Scientist: The starting design is an 87-residue minibinder against 30S ribosomal protein S6 from Mucoromycota.

Target: MVFYELFCISRTRLVEANLKDLVKQTSLIVMNKGGVVRNLKPMGEKQLPYRIRKHQEYHVQGYQWLMQFDANPTVVNEINKKLKIDPRVLRHAVIRLGSKLEDVVVSAEKTGTRV

Starting binder: SPARLARARAEAERIIEALRRELGLPPLPYELEAEEDPDGTDGPEPEILFHLVVVPPGSGVVYEVLIVPIEVFADAVRRSLEAIRAQ

Co-folded model of the target and the binder:
Amino acid sequence: MVFYELFCISRTRLVEANLKDLVKQTSLIVMNKGGVVRNLKPMGEKQLPYRIRKHQEYHVQGYQWLMQFDANPTVVNEINKKLKIDPRVLRHAVIRLGSKLEDVVVSAEKTGTRV
Amino acid sequence: SPARLARARAEAERIIEALRRELGLPPLPYELEAEEDPDGTDGPEPEILFHLVVVPPGSGVVYEVLIVPIEVFADAVRRSLEAIRAQ
């Protein structure tokens, strides 16, 4: 198990139930693979530092949320694939929060995540 | 193109340094790679993705920003540096 944080920028103007569905689907990827979601944190609608183009639209605002979770590194690949194609998601980043160096090298080999 | 990647790497390094100073952290060793995403985005050139690994001295612990485009790199770096500061 490795400790990660997902930072996600969702498009604005989603009905609340649709945004909750996106968050739930993302959380289930973690839990269905035996991971643990530690925290889900809404960060609200914010002006973006860069204009983002996604699906041939330009976005200057986004709804931001965080998920902190423990999972096998292979789960990160699944999250990345889901969020890259989801039309509700503008951008996302996964960070690895504090791990022994030897664990990072092994995880990069297995997941395709870089060292 | 190597020149494009070199410019992108330099910009990413400026972001890291600016955030490090903002958060009051000492210089930290890190490894940074930049590569073009062959899948690209809607734009005319392939998107550049960054991979950052920060190894605080003497800790045996690693903080890693996983392969991300520039639009979220600053936010991801900030989150990583904030975690280091909280240690």
């Amino acid at each position: 198990m490795v400790f990660y944080e997902l930072f996600c920028i969702s498009r604005t103007r989603l009905v609340e139930a649709n945004l909750k569905d996106l968050v739930k689907q993302t959380s289930l990827i973690v839990m269905n693979k035996g991971g643990v979601v530690r925290n889900l944190k809404p960060m609200g609608e914010k002006q973006l530092p860069y204009r983002i183009r996604k699906h041939q639209e330009y976005h200057v605002q986004g709804y931001q949320w965080l998920m902190q979770f423990d999972a096998n590194p292979t789960v990160v690949n699944e999250i990345n694939k889901k969020l890259k194609i989801d039309p509700r998601v503008l951008r996302h980043a996964v960070i690895r929060l504090g791990s022994k160096l030897e664990d990072v090298v092994v995880s990069a080999e297995k997941t395709g995540t870089r060292v | 193109s190597p020149a494009r990647l070199a410019r992108a790497r330099a910009e990413a390094e400026r972001i890291i340094e600016a955030l490090r100073r903002e958060l009051g952290l000492p210089p930290l060793p890190y490894e940074l790679e930049a590569e073009e995403d062959p899948d690209g985005t809607d734009g005319p050139e392939p998107e550049i993705l960054f991979h950052l690994v920060v190894v605080p001295p003497g800790s045996g612990v690693v903080y890693e920003v996983l392969i991300v485009p520039i639009e979220v790199f600053a936010d991801a770096v900030r989150r990583s540096l904030e975690a280091i500061r909280a240690q």

How does it sit?

Colleague: Its third strand pairs with a target strand, with binder V62, E64 and L66 making backbone hydrogen bonds along target V94 to S99. Its second helix lies over target E5 and F7, and its loops reach target Y50 to Q56, K84 and R91. All structures and binding effects here are computed, not measured. Each candidate is built on and compared with the template, the best design so far.

Scientist: Binder E71 touches target Y50 and I52 and forms a salt bridge with R91, while binder R79 pairs with target E5. Evaluate E71A with R79L: better binder, worse binder, or equivalent?

Colleague: About equivalent in the prediction, so the template stays. Both bridges go. A71 touches only target Y50, while L79 rests against target E5, F7, L66 and I95. That packing may offset the lost charge pairs.

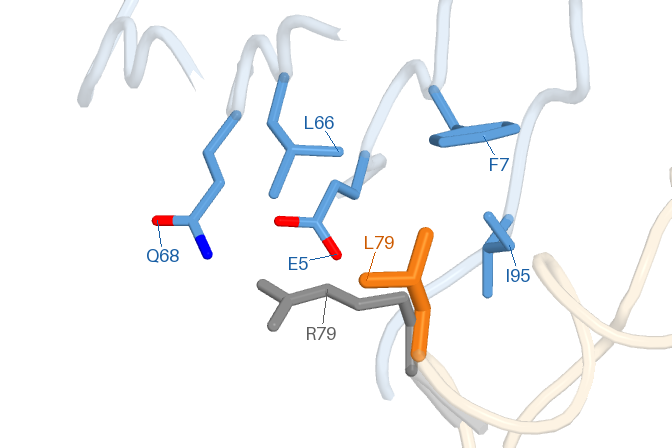
Binder edit R79L is shown with the old side chain gray, the new one orange, and target E5, F7, L66 and I95 blue. Each close-up shows one of several predicted models, with close polar atoms joined by dashes; the description keeps to bonds found in a majority of the models.

Scientist: Binder loop residue D42 touches target R53 and hydrogen bonds to the backbone of H55 and Q56. Binder A83, in the second helix, grazes target L97. Does D42L with A83I reduce the hold?

Colleague: Yes, the predicted hold is reduced, and no reliable pose emerges. Leucine's side chain cannot make those hydrogen bonds, which may matter, though A83I could contribute.

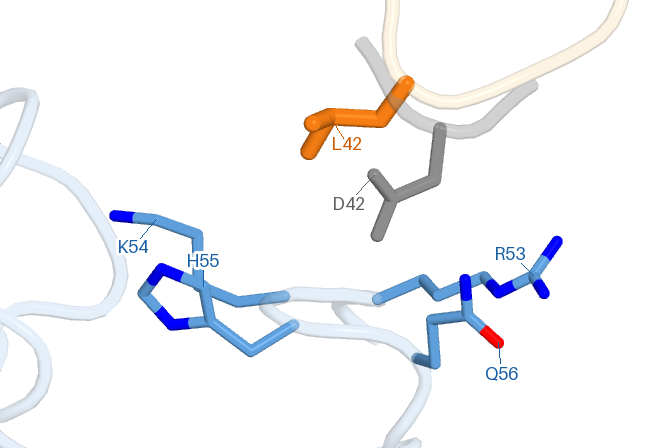
Binder D42L, laid onto the earlier design's pose, appears beside target R53, K54, H55 and Q56.

Scientist: Binder H51, on the second strand, has no consistent target contact. True or false: H51Y makes a weaker binder.

Colleague: True, it is predicted to be weaker. Its placement is uncertain, and the contacts don't explain the loss.

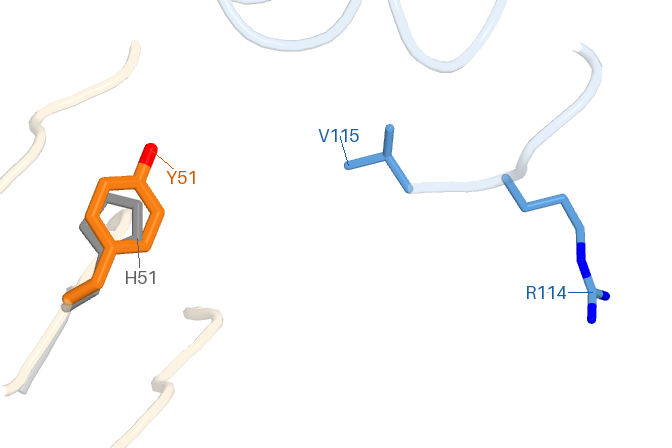
Binder H51Y is shown near target R114 and V115.

Scientist: Binder loop residue D37 forms a salt bridge with target K84, as binder R79 does with target E5. How does D37N with R79M rate: better, worse or equivalent?

Colleague: Far worse in the prediction, with no dependable pose. Each edit neutralizes one side of a charge pair, a plausible cause, but their effects can't be separated.

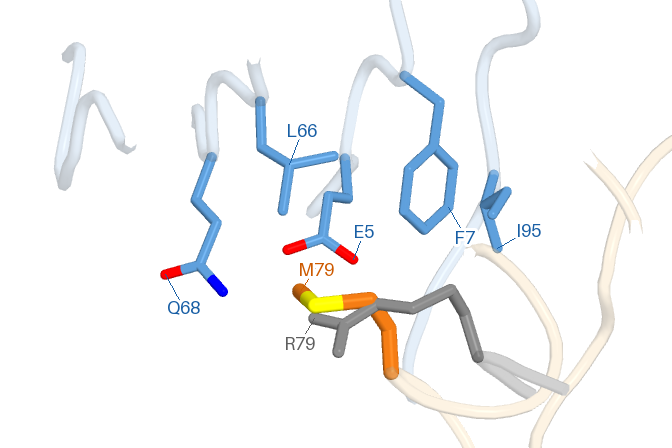
Binder R79M appears with target E5, F7, L66 and I95.

Scientist: Binder A76, in the second helix, just brushes target A93 and I95. Does A76V loosen the hold?

Colleague: Yes, the modelled hold is looser, and the binder's position is unclear. Valine's branched side chain may crowd this spot, and it suits a helix less well than alanine.

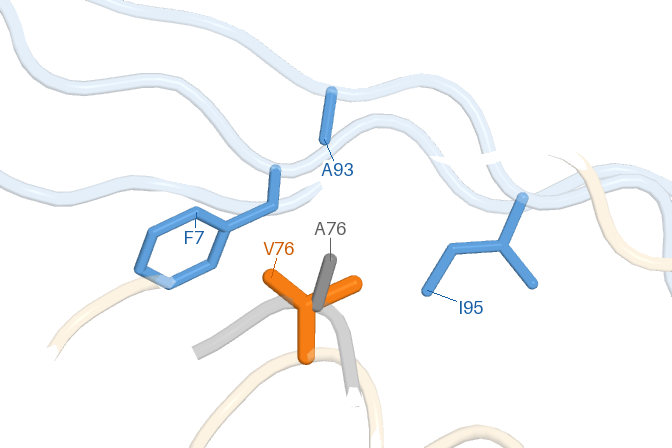
Binder A76V is drawn with target F7, A93 and I95.

Scientist: Binder E64 engages target R96 through backbone pairing, packing and a salt bridge. True or false: E64Y weakens binding.

Colleague: True, predicted binding is far weaker, with no trustworthy pose. Tyrosine lacks the charge that complements arginine, and its bulk may disturb the strand pairing.

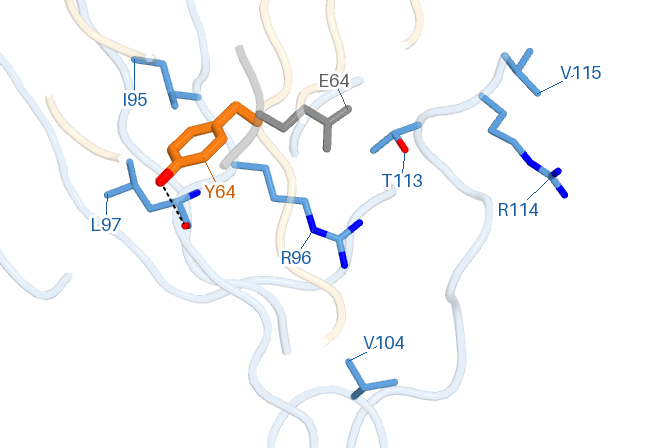
Binder E64Y is shown among target R96, V104 and R114.

Scientist: Binder E71 meets target Y50, I52 and R91, and binder S80, in the second helix, scarcely reaches target I95. Evaluate E71Q with S80M.

Colleague: A far better binder by prediction, and the new template. Q71 keeps target Y50 and I52 but gives up the R91 bridge. M80 settles against target I95, and binder R79 gains contact with target L66. Methionine's longer, nonpolar side chain probably suits that hydrophobic patch, though neither edit is tested alone.

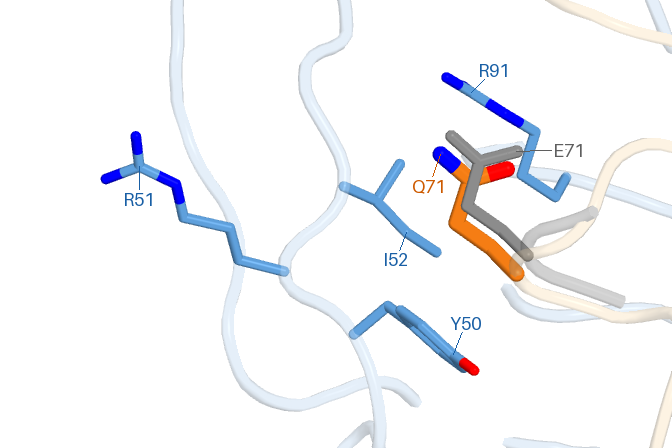
Binder E71Q appears beside target Y50, I52 and R91.

Scientist: Binder V62 pairs with the backbone of target G98 and S99 and touches L101 and V104. Binder R79 bridges to target E5 and lies against target L66 and I95. Does V62T with R79K reduce the hold?

Colleague: Yes, the computed hold drops sharply, and the pose is unreliable. Threonine may put a hydroxyl among nonpolar neighbours, while lysine keeps the charge but may lack arginine's reach.

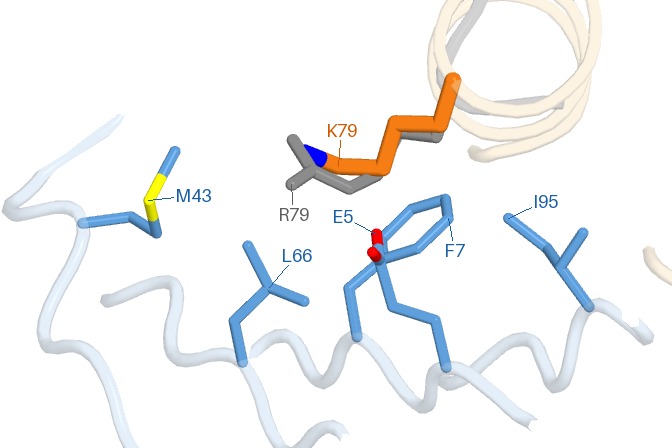
Binder R79K is drawn with target E5, F7, L66 and I95.

Scientist: Binder I67, on the third strand, has no lasting target contact in this template. True or false: I67D makes a weaker binder.

Colleague: False, it is predicted to be far stronger, and it becomes the template. D67 forms a salt bridge with target R114, likely putting an idle position to use. Binder D42 also gains a hydrogen bond to the backbone of target K54, while binder R79 leaves target L66.

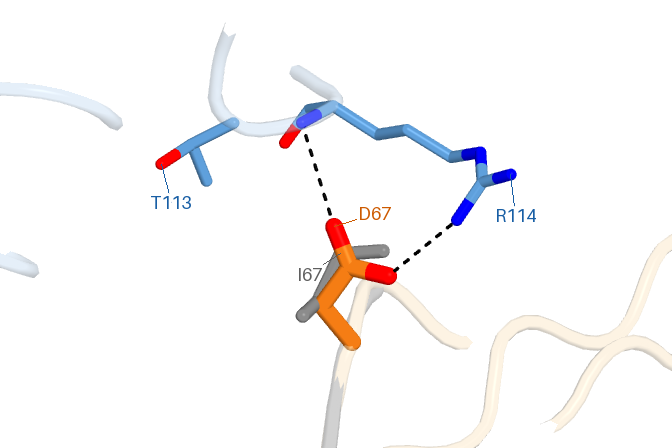
Binder I67D is shown with target T113 and R114.

Scientist: Binder Y63 lies against target L97 and G98, and binder D67 has that bridge. Is Y63Q with D67Q better, worse or equivalent?

Colleague: Far worse, as modelled. Q63 touches target L97 and hydrogen bonds to its backbone, but Q67 only skims target R114. Hydrogen bonds from binder D42 to target K54 and binder V62 to target G98 also go. Losing the charge, the aromatic surface or both could be responsible.

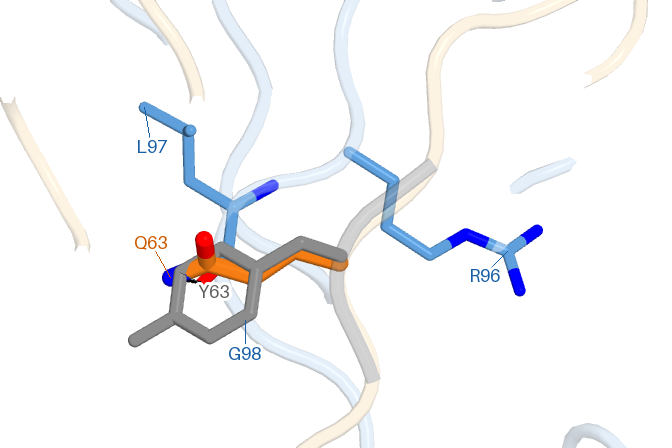
Binder Y63Q appears alongside target R96, L97 and G98.

Scientist: Binder V61 touches target G98, and binder Q71 touches target Y50 and I52. Does V61Y with Q71D reduce the hold?

Colleague: No, the predicted hold is about the same, and the template stays. Y61 adds target S99 and K100, and D71 restores the bridge to target R91. However, binder P69, V72 and R79 lose contact with target R91, I9 and I95 respectively, so gains and losses may cancel.

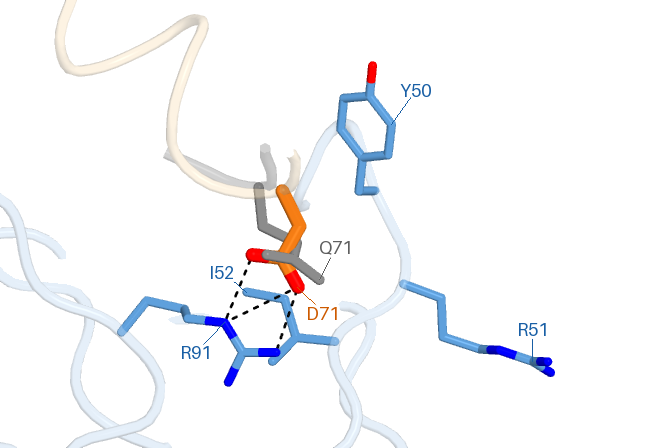
Binder Q71D is drawn beside target Y50, I52 and R91.

Scientist: Binder loop residue P44 grazes target R53, and binder H51 now touches and hydrogen bonds to target R114. True or false: P44Q with H51Q weakens binding.

Colleague: True, it is expected to be far weaker. Q44 has no stable contact, and Q51 touches target R114 without the hydrogen bond. Binder D42 loses a backbone hydrogen bond to target R53, and binder P69 and M80 come off target R91 and I95. Proline may have braced the loop, or the histidine's bond may matter.

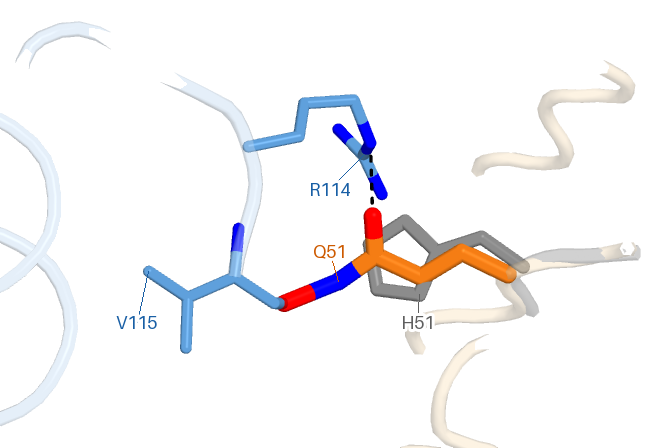
Binder H51Q appears with target R114 and V115.

Scientist: Binder D42 engages target R53 to H55. Binder L66 pairs with the backbone of target V94 and nestles against Y4, V94, R114 and V115. Evaluate D42G with L66R.

Colleague: A worse binder, by prediction. G42 hardly reaches target R53, and R66 has only a hydrogen bond to the backbone of target R114. Binder V65 gains target I95, but binder V72 and R79 lose target A93 and I95. Glycine has no side chain to hold the target loop, and arginine probably fits poorly in leucine's niche.

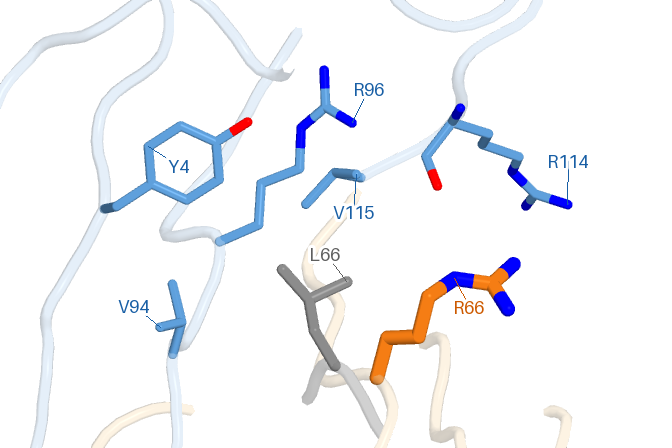
Binder L66R is shown among target Y4, V94, R114 and V115.

Scientist: Binder V68, on the third strand, rests on target A93, and binder D75, in the second helix, on target F7. Does V68A with D75E reduce the hold?

Colleague: No, the predicted hold becomes firmer, making this the template. A68 only brushes target A93, and E75 stays on target F7. Binder E47 now packs against target R91, binder Q71 hydrogen bonds to it, and binder V72 reaches target H92, though binder R79 loses target I95. The smaller alanine may let the adjoining loop settle, but D75E could also be responsible.

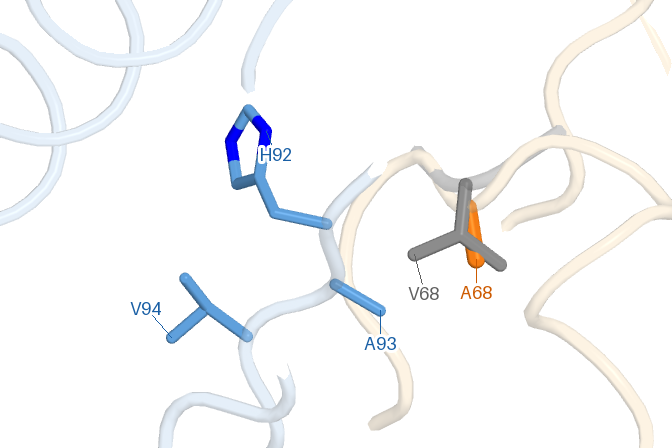
Binder V68A is drawn with target H92, A93 and V94.

Scientist: Here binder D42 touches target K54 and bonds to the backbone of H55 and Q56, while binder D67 only grazes target R114. True or false: D42G with D67T makes a weaker binder.

Colleague: True, computed binding is weaker. G42 just skims target R53, and T67 target N80. The missing loop hydrogen bonds are a plausible cause, although the charge at binder position 67 may still count.

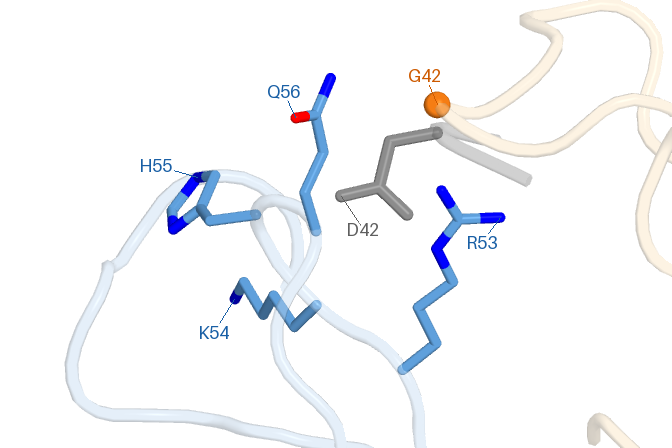
Binder D42G appears beside target R53, K54, H55 and Q56.

Scientist: Binder loop residue V72 sits among target F7, I9, R91, H92 and A93. Is V72M better, worse or equivalent?

Colleague: Worse, in the prediction. M72 keeps the same neighbours, but binder Q71 loses its packing and hydrogen bond with target R91, while binder E33 gains a salt bridge to target R114. The longer side chain may nudge the loop out of place.

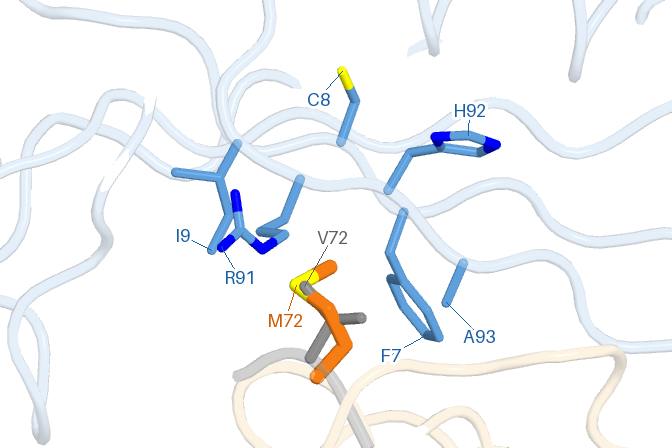
Binder V72M is shown among target F7, I9, R91, H92 and A93.

Scientist: Binder E31, on the first strand, has no regular target contact, and binder loop residue P69 leans on target R91. Does E31N with P69I reduce the hold?

Colleague: Yes, the predicted hold is greatly reduced, with no dependable pose. Proline may shape the turn out of the third strand, though an indirect effect of E31N can't be excluded.

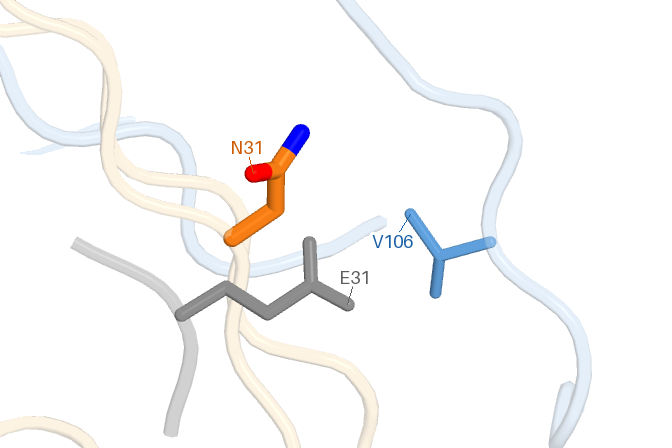
Binder E31N is drawn with target V106.

Scientist: Which design ranks best overall?

Colleague: The one carrying I67D, V68A, E71Q, D75E and S80M. It is predicted to bind far better than the start, with a confidently modelled interface.

Its sequence: SPARLARARAEAERIIEALRRELGLPPLPYELEAEEDPDGTDGPEPEILFHLVVVPPGSGVVYEVLDAPIQVFAEAVRRMLEAIRAQ

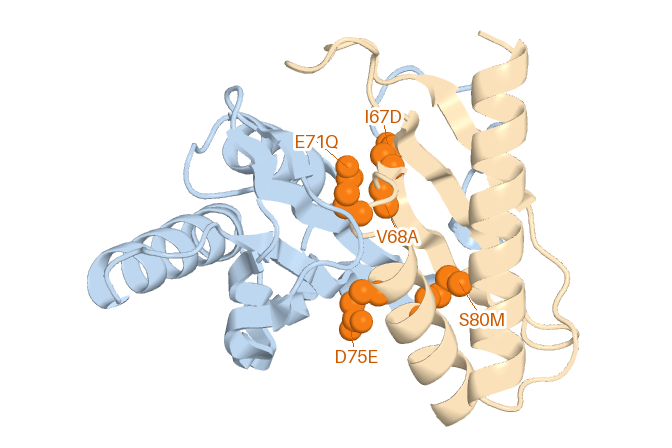
The final complex shows the target in pale blue and the binder in pale orange, with side chains that differ from the start as orange spheres.

Scientist: What does this target want from a binder?

Colleague: The predictions favor a strand paired along target V94 to S99. On it, nonpolar binder V62 covers target L101 and V104, aromatic binder Y63 lies on target L97, acidic binder E64 meets target R96, and nonpolar binder L66 covers target Y4 and V94. Aspartate at binder position 67, near target R114, is the one gain isolated to a single edit, although its salt bridge is absent from the final model.

Around that strand, they favor acidic binder D37 and E47 opposite target K84 and R91, and binder D42 accepting hydrogen bonds from the target's loop backbone. Compact binder V72 and A76 fit the target sheet, with binder M80 on target I95 and binder R79 at target E5. Binder position 71 appears not to need a charge. Several of these preferences rest on paired edits or contacts alone, so they are less certain.

The predictions argue against extra bulk at binder positions 51, 72 and 76, and against trading the acid at 64 for an aromatic. More tentatively, they disfavor polar residues at binder 62 and 66, removing the acids at 37, 42 and 67, and replacing the prolines at 44 and 69.